Biochemist: Which surface of the target does this antibody Fv cover? The target is a thiol-disulfide isomerase from Candidatus Kinetoplastibacterium.

Target sequence: MILTPDKKIELLKNNDNSFLIACLCAEWCGICREYKSKFHELSEKMTEHYFYWIDVEENIDLINDEDITDFPTILIQNRRKIFFLGPVNTNINRLIKIIGNINLNDQNISTNIPNIWEKLEKN

Starting design: VH: EVQLVESGGGLMRPGGSLKLSCAASGFTFSKSMMSWVRQTPEKRLEWVAYIFGGSGNIYYADTEKGRFTISRDNAKNTLYLQLSSLKIEDTAMYYCVRHLIKYGGRGYWGQGTSVTVSS VL: DIKMTQSPSSMYASLGERVTFTCKASQDVKLLVSWFQQRPGKSPKTLIYRASNLADGVPSRFSGSGSGQDYSLTISSLEYEDMGVYFCLQLGNDPPTFGGGTKLELK

Computed backbone of the complex, before any changes:
């Protein structure tokens, strides 16, 4: 199931192996519109994770970092740290591989993007 | 300051090929979404193709897919458009455009390079 | 493809007048409309994005509005430098498509 930041969702599962997987995109971008269906299909298969679709123009105060210059851009985190932040091609197998390679002991990725998990809980 | 300088236009016969270039400066080219837009002699604007910097994702408008190829060389800060199997209706001013992908894909346009296809 | 129909194709107006350009999409484009100005001999410049947002450095006399299939660009008080051709662009469906333009000339 694809979630959106405008929905107030109580994230009750505090499992370190459950990730927030966000796709940062814009509705004006045709590549984003095509990728959204692939992202949705993956969210139906990986039900242990929270899949978020974030339109950067509708969520400027959530994602207010000029380092987001490419679509689609994927952010993967749990409550404590960010495991991935970067642009991806439109082949969904790239995202599947990225998710599968996450190690919970990896170092946090330093970024100016705020912890999205915390912000979604307060909404 | 953003600068975009197109080159490589000229007079061609139908069926010919041409490679357009756009030299970019004043911004981080390797991270920027770039596109080609053309303006016909009737002053109509047509989107040709766009390409992302990091992901390399590409989009082509309709029928141009088989005849045109967009590419980039991030080391040389240069955007390219390969035009093949040229037709008379390809006659246009070809603009290189840099996009800010936030803020509605806001674009900065070059001065254009002219392509004329006639028999 | 989405057809963007601009009206009028040309207009004459006097300095200080309020002018409005319209653009009608052949189907709903969900506010994903930009407006461009092309001054004589120059390349196009973005004025408005996402129907109503003013681009940086654009004078406040420019404004955009609309929804669904119907969009407009307004100049509240025409200045000499506003002469040129105005284009709309829809980004709501592939491929992106431009309107045919409206030429603005001074009386």
């Amino acid at each position: 199931m694809i979630l959106t930041p405008d929905k107030k969702i109580e994230l009750l599962k505090n499992n370190d192996n459950s990730f927030l997987i966000a796709c940062l995109c814009a509705e004006w971008c045709g590549i984003c519109r095509e990728y959204k269906s692939k992202f949705h299909e993956l969210s139906e298969k990986m039900t242990e994770h929270y899949f978020y679709w974030i339109d950067v123009e509708e969520n400027i105060d959530l994602i207010n970092d000029e380092d987001i210059t490419d679509f689609p851009t994927i952010l993967i985190q749990n409550r404590r740290k960010i495991f991935f932040l970067g642009p991806v091609n439109t082949n969904i197998n790239r995202l599947i591989k990225i998710i599968g390679n996450i190690n919970l002991n990896d170092q946090n990725i330093s970024t100016n993007i705020p912890n999205i998990w915390e912000k979604l809980e307060k909404n | 300051e953003v600068q975009l300088v197109e080159s490589g236009g000229g007079l061609m016969r139908p069926g010919g090929s041409l490679k357009l270039s756009c030299a970019a400066s004043g911004f981080t080219f390797s991270k920027s979404m770039m596109s080609w837009v053309r303006q016909t002699p009737e002053k109509r604007l047509e989107w040709v193709a766009y390409i992302f910097g990091g992901s390399g994702n590409i989009y082509y408008a309709d029928t141009e897919k088989g005849r045109f190829t967009i590419s980039r060389d991030n080391a040389k800060n240069t955007l390219y458009l390969q035009l093949s199997s040229l037709k008379i209706e390809d006659t246009a001013m070809y603009y290189c455009v840099r996009h800010l992908i936030k803020y509605g894909g806001r674009g900065y346009w070059g001065q254009g390079t002219s392509v004329t296809v006639s028999s | 493809d989405i057809k963007m129909t601009q009206s009028p194709s040309s207009m004459y107006a006097s300095l200080g007048e309020r002018v409005t350009f319209t653009c009608k999409a052949s189907q709903d484009v969900k506010l994903l409309v930009s407006w461009f100005q092309q001054r004589p001999g120059k390349s196009p410049k973005t004025l408005i994005y996402r129907a109503s947002n003013l681009a940086d450095g654009v004078p406040s006399r420019f404004s955009g509005s609309g929804s669904g299939q119907d969009y407009s660009l307004t100049i509240s008080s025409l200045e000499y430098e506003d002469m040129g051709v105005y284009f709309c662009l829809q980004l709501g469906n592939d491929p992106p498509t431009f309107g045919g333009g409206t030429k603005l000339e001074l009386k």

Structural biologist: It covers the stretch from E27 to R33, which includes W28 and I31, along with the acidic pair E57 and E58 and the loops around D70 and V88. Target residues have no prefix, while H: and L: mark the antibody's heavy and light chains, each numbered sequentially. Every structure and every verdict on binding here is a prediction, with no experiment behind it.

Biochemist: Call the best design so far the incumbent. What does L:L91I do to the starting one?

Structural biologist: It comes out ahead in the prediction and becomes the incumbent. In CDR-L3, the leucine rests against W28 and hydrogen-bonds to R33 through its backbone, whereas isoleucine only grazes W28. Meanwhile H:Y50 gains W28, H:Y59 reaches G30 and H:K102 bonds to the I68 backbone, although H:I101 leaves T69 and D70. The benefit may come from this wider resettling.

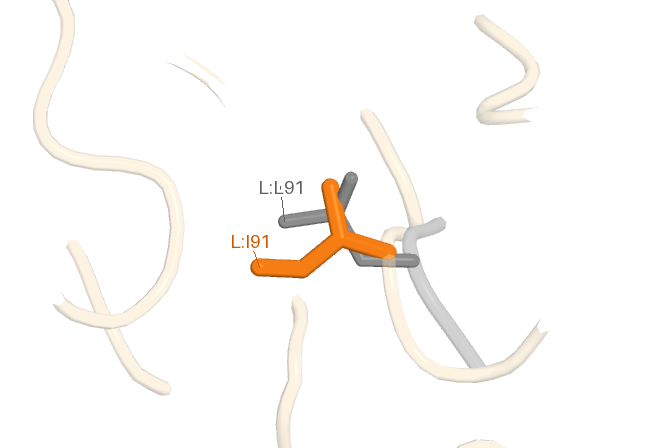
L:L91I, with the old binder laid onto the new pose, the old side chain gray and the new orange; target residues, blue in close-ups, are too distant to appear here. The close-ups each come from a single predicted structure, whose polar contacts are dashed; the description keeps to bonds found in a majority of the models.

Biochemist: What about H:K102R, in CDR-H3?

Structural biologist: It is predicted to bind about as well, so the incumbent stays. Lysine touches T69 and hydrogen-bonds to the I68 backbone; arginine makes similar contacts with I60 instead. That looks like an even trade.

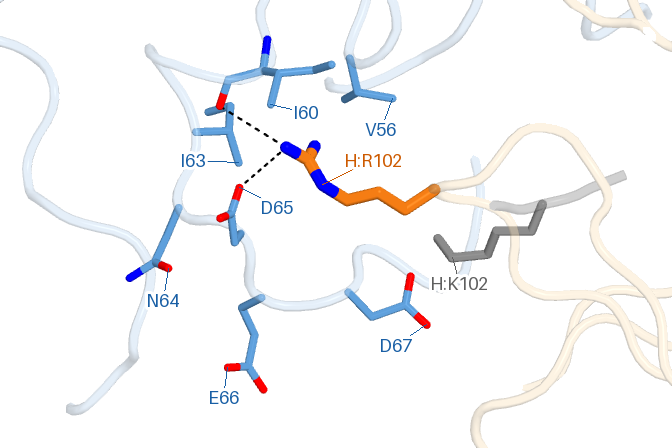
H:K102R near target V56, I60 and I63 to D67, with the old binder laid onto the new pose.

Biochemist: And L:D94P, in CDR-L3?

Structural biologist: The calculation strongly disfavors it. In the incumbent, the aspartate lies along W28, C29 and G30. Its backbone hydrogen-bonds to the W28 backbone and to R33, and its side chain to the G30 backbone. Proline merely leans on R33, and the salt bridge from L:K30 to E27 goes too. With neither a backbone NH nor a carboxylate, proline probably cannot hold this loop.

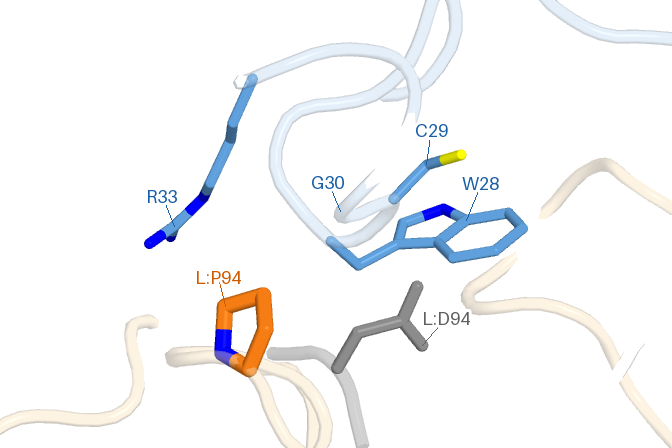
L:D94P beside target W28, C29, G30 and R33.

Biochemist: How do H:G54L and L:N93R fare together?

Structural biologist: They come out about level in the prediction, and neither is kept. Leucine in CDR-H2 preserves the backbone bond to D70 and adds packing against D70 and P87. In CDR-L3, arginine gives up asparagine's hydrogen bond to R33 and puts a positive charge against that positive residue. A gain and a penalty may cancel, but the pair cannot establish that.

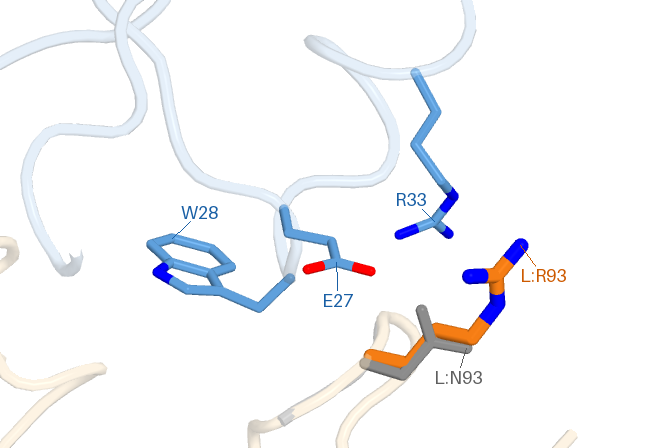
L:N93R beside target E27, W28 and R33.

Biochemist: What happens with H:N57Y plus L:D94S?

Structural biologist: That design is predicted to bind far worse. In the incumbent, H:N57 of CDR-H2 touches I31 and hydrogen-bonds to the backbones of F71 and V88, while L:D94 holds the W28 loop. The mutant has no reliable placement on the target, so its contacts cannot be read, and either mutation or both could be responsible.

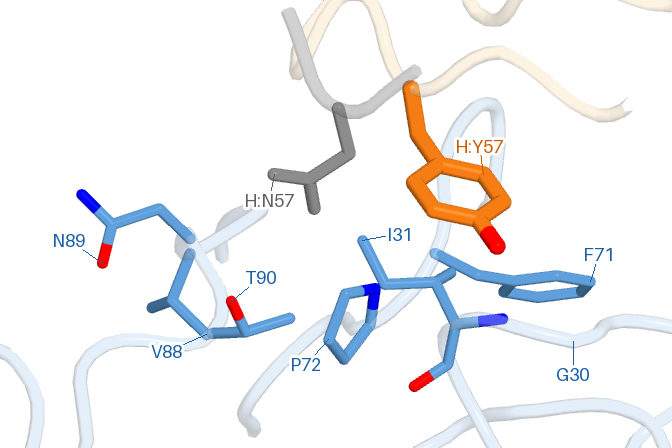
H:N57Y with target G30, I31, F71, P72 and V88 to T90.

Biochemist: What does H:Y50F do?

Structural biologist: It comes out behind in the prediction. This CDR-H2 tyrosine spans W28 and I31, but phenylalanine keeps only W28. H:I101 slides off W28 toward I68, T69 and F71, and the hydrogen bonds from H:K102 to I68 and L:N93 to R33 disappear. The hydroxyl may help seat the ring, though it shows no hydrogen bond to the target in the incumbent.

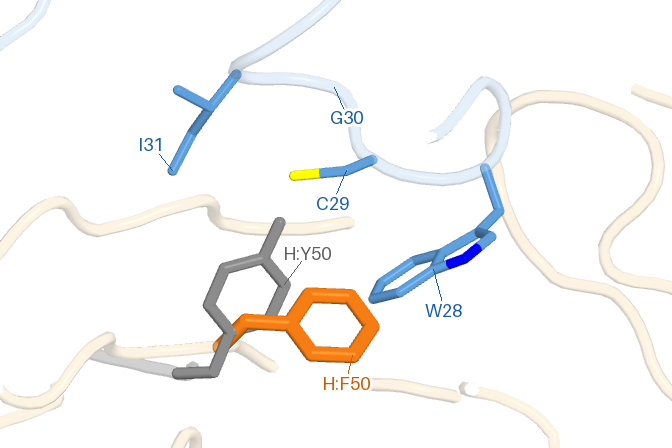
H:Y50F beside target W28, C29, G30 and I31.

Biochemist: And H:Y103K, in CDR-H3?

Structural biologist: The calculation has no real preference, and tyrosine stays. Packing against E66 gives way to a salt bridge with D65, which H:K102 now touches as well. Lysine suits this acidic stretch, but the cost of taking water away from the charges may offset their attraction.

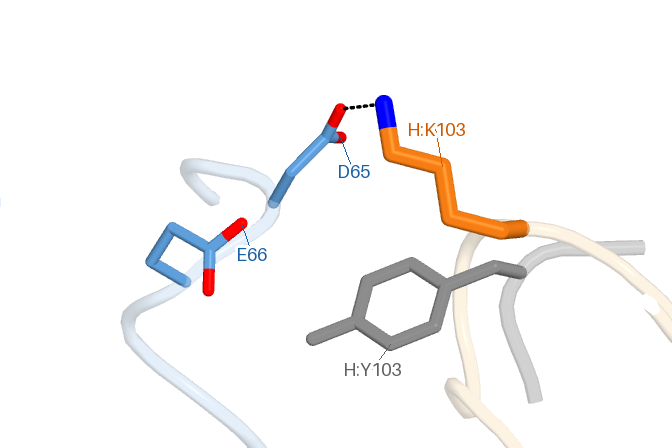
H:Y103K beside target D65 and E66.

Biochemist: How about H:Y50L with L:D94V?

Structural biologist: That design falls far behind in the prediction. Leucine only brushes W28 and loses I31, while valine sits against E27 and R33 without the aspartate's hydrogen bonds. The binder shifts, breaking the bond from H:N57 to V88 and the salt bridge from L:K30 to E27. Both positions lose contact around W28, so I cannot apportion the damage.

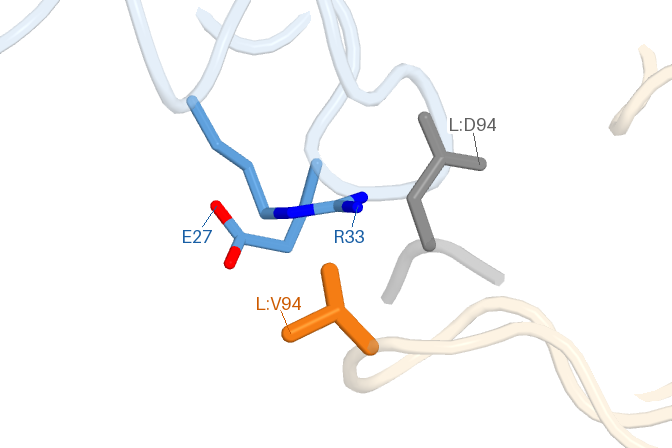
L:D94V near target E27 and R33, with the old binder laid onto the new pose.

Biochemist: What is the outcome for H:F52Y?

Structural biologist: It is heavily disfavored by the calculation. Either ring in this CDR-H2 position lies against I31, D70 and F71, and the only contact lost is between H:Y50 and W28. That hardly explains so large a drop. Perhaps the added hydroxyl is poorly accommodated in a mostly nonpolar spot.

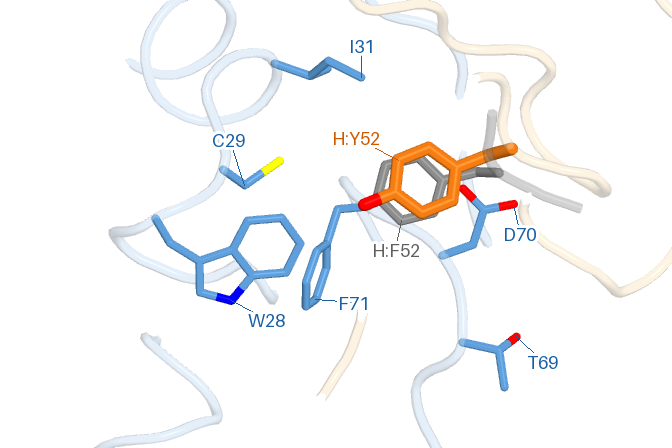
H:F52Y among target W28, C29, I31 and T69 to F71.

Biochemist: Suppose H:K102R is combined with L:L32R?

Structural biologist: The pair is predicted to bind better, and both join L:L91I in the new incumbent. In CDR-L1, leucine only skims W28 and E57, whereas arginine forms salt bridges with E57 and E58. H:R102 now lies against W28 and F71, pairs with E57, and hydrogen-bonds to the backbones of D65 and I68. Since H:K102R alone is about neutral, the gain seems to need L:L32R, either for its own charge pairing or for helping the other arginine into place.

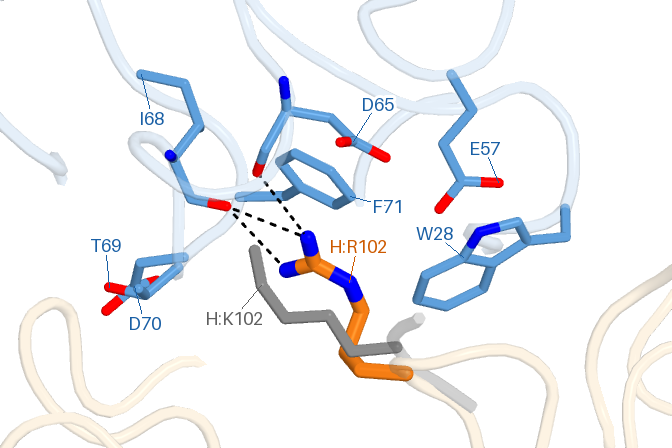
H:K102R among target W28, E57, D65 and I68 to F71.

Biochemist: What does H:F52Y do on this background?

Structural biologist: It comes out behind the new incumbent in the prediction. Tyrosine keeps I31 and D70 but loses F71, and H:M33 comes away from W28. A loss on both backgrounds suggests that the site itself prefers the ring without a hydroxyl.

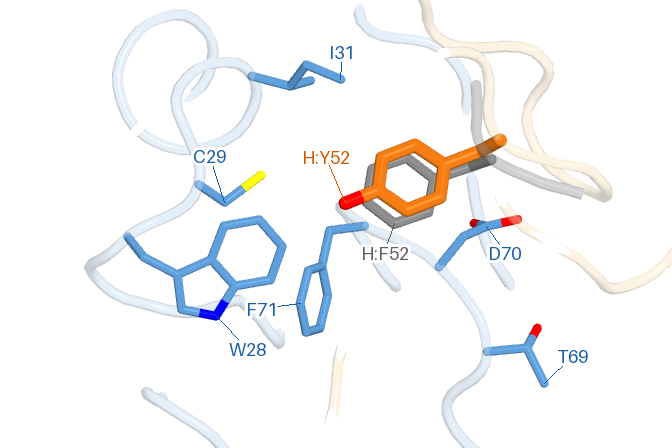
H:F52Y with target W28, C29, I31, T69, D70 and F71.

Biochemist: And H:I101V, in CDR-H3?

Structural biologist: Predicted binding is worse. Isoleucine rests on W28, while the shorter valine meets F71 instead. Next door, H:R102 loses its W28 packing, its E57 salt bridge and its bond to I68. The extra methyl group may help keep this loop arranged around W28.

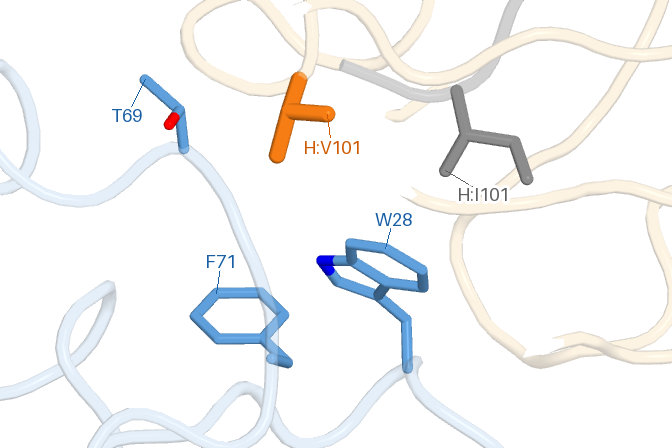
H:I101V near target W28, T69 and F71, with the old binder laid onto the new pose.

Biochemist: How does L:D94Q compare?

Structural biologist: It is predicted to bind much worse. Glutamine still lies along W28, C29 and G30, and also engages R33, but the backbone pairing moves from W28 to E27 and the G30 hydrogen bond vanishes. H:I101 and H:R102 both leave W28, and the latter loses E57. Aspartate's short reach and charge probably suit this backbone better than a longer, neutral amide does.

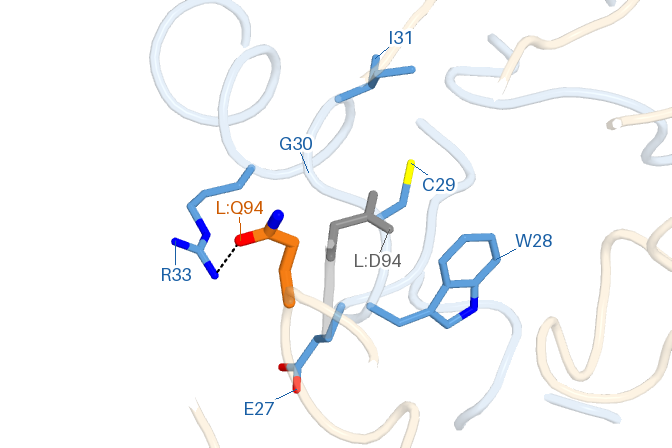
L:D94Q beside target E27 to I31 and R33.

Biochemist: What about H:H99R together with H:I101V?

Structural biologist: The prediction is roughly a tie, so the incumbent stands. The CDR-H3 histidine has no stable contact with the target, and arginine just grazes W28. Valine trades W28 for T69 and F71, while H:R102 exchanges W28, E57 and I68 for V56 and I63. Because H:I101V alone is disfavored, H:H99R appears to compensate, though its faint contact does not show how.

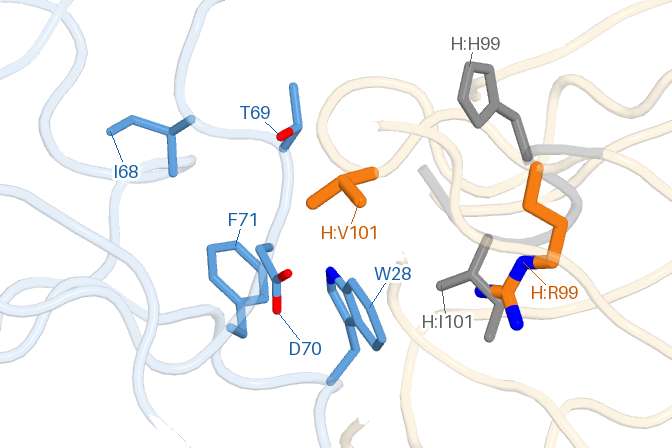
H:H99R and H:I101V near target W28 and I68 to F71, with the old binder laid onto the new pose.

Biochemist: Which design is best overall?

Structural biologist: The one carrying L:L91I, L:L32R and H:K102R. It is predicted to bind far better than the start, and its interface is modelled with confidence.

Final design: VH: EVQLVESGGGLMRPGGSLKLSCAASGFTFSKSMMSWVRQTPEKRLEWVAYIFGGSGNIYYADTEKGRFTISRDNAKNTLYLQLSSLKIEDTAMYYCVRHLIRYGGRGYWGQGTSVTVSS VL: DIKMTQSPSSMYASLGERVTFTCKASQDVKLRVSWFQQRPGKSPKTLIYRASNLADGVPSRFSGSGSGQDYSLTISSLEYEDMGVYFCLQIGNDPPTFGGGTKLELK

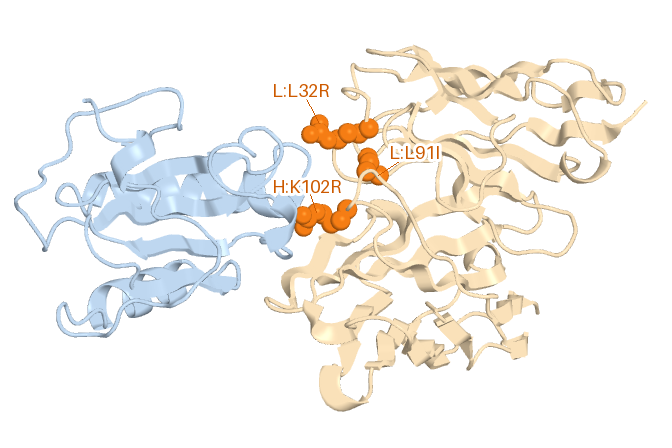
The whole final complex, with the target pale blue, the binder pale orange and the side chains from L:L91I, L:L32R and H:K102R as orange spheres.

Biochemist: So what does this target want from a binder?

Structural biologist: The predictions favor packing around W28, supplied by H:M33, H:I101 and H:R102, and aromatic rings against I31, from H:Y50, H:F52 and H:Y59. They favor positive charge facing E57 and E58, with L:R32 and H:R102 together, and isoleucine over leucine at L:91. Short polar residues complete the fit: L:D94 holds the backbone from W28 to G30, H:S55 bonds to D70, and H:N57 reaches the backbones of F71 and V88, although neither heavy-chain residue is varied alone.

They argue against replacing L:D94, since every design that does so falls far behind, and against adding a hydroxyl to H:F52, removing one from H:Y50, or shortening H:I101 on its own. An added salt bridge to D65 brings no clear predicted gain, so the favored place for positive charge is at E57 and E58, with the hold on the W28 loop preserved.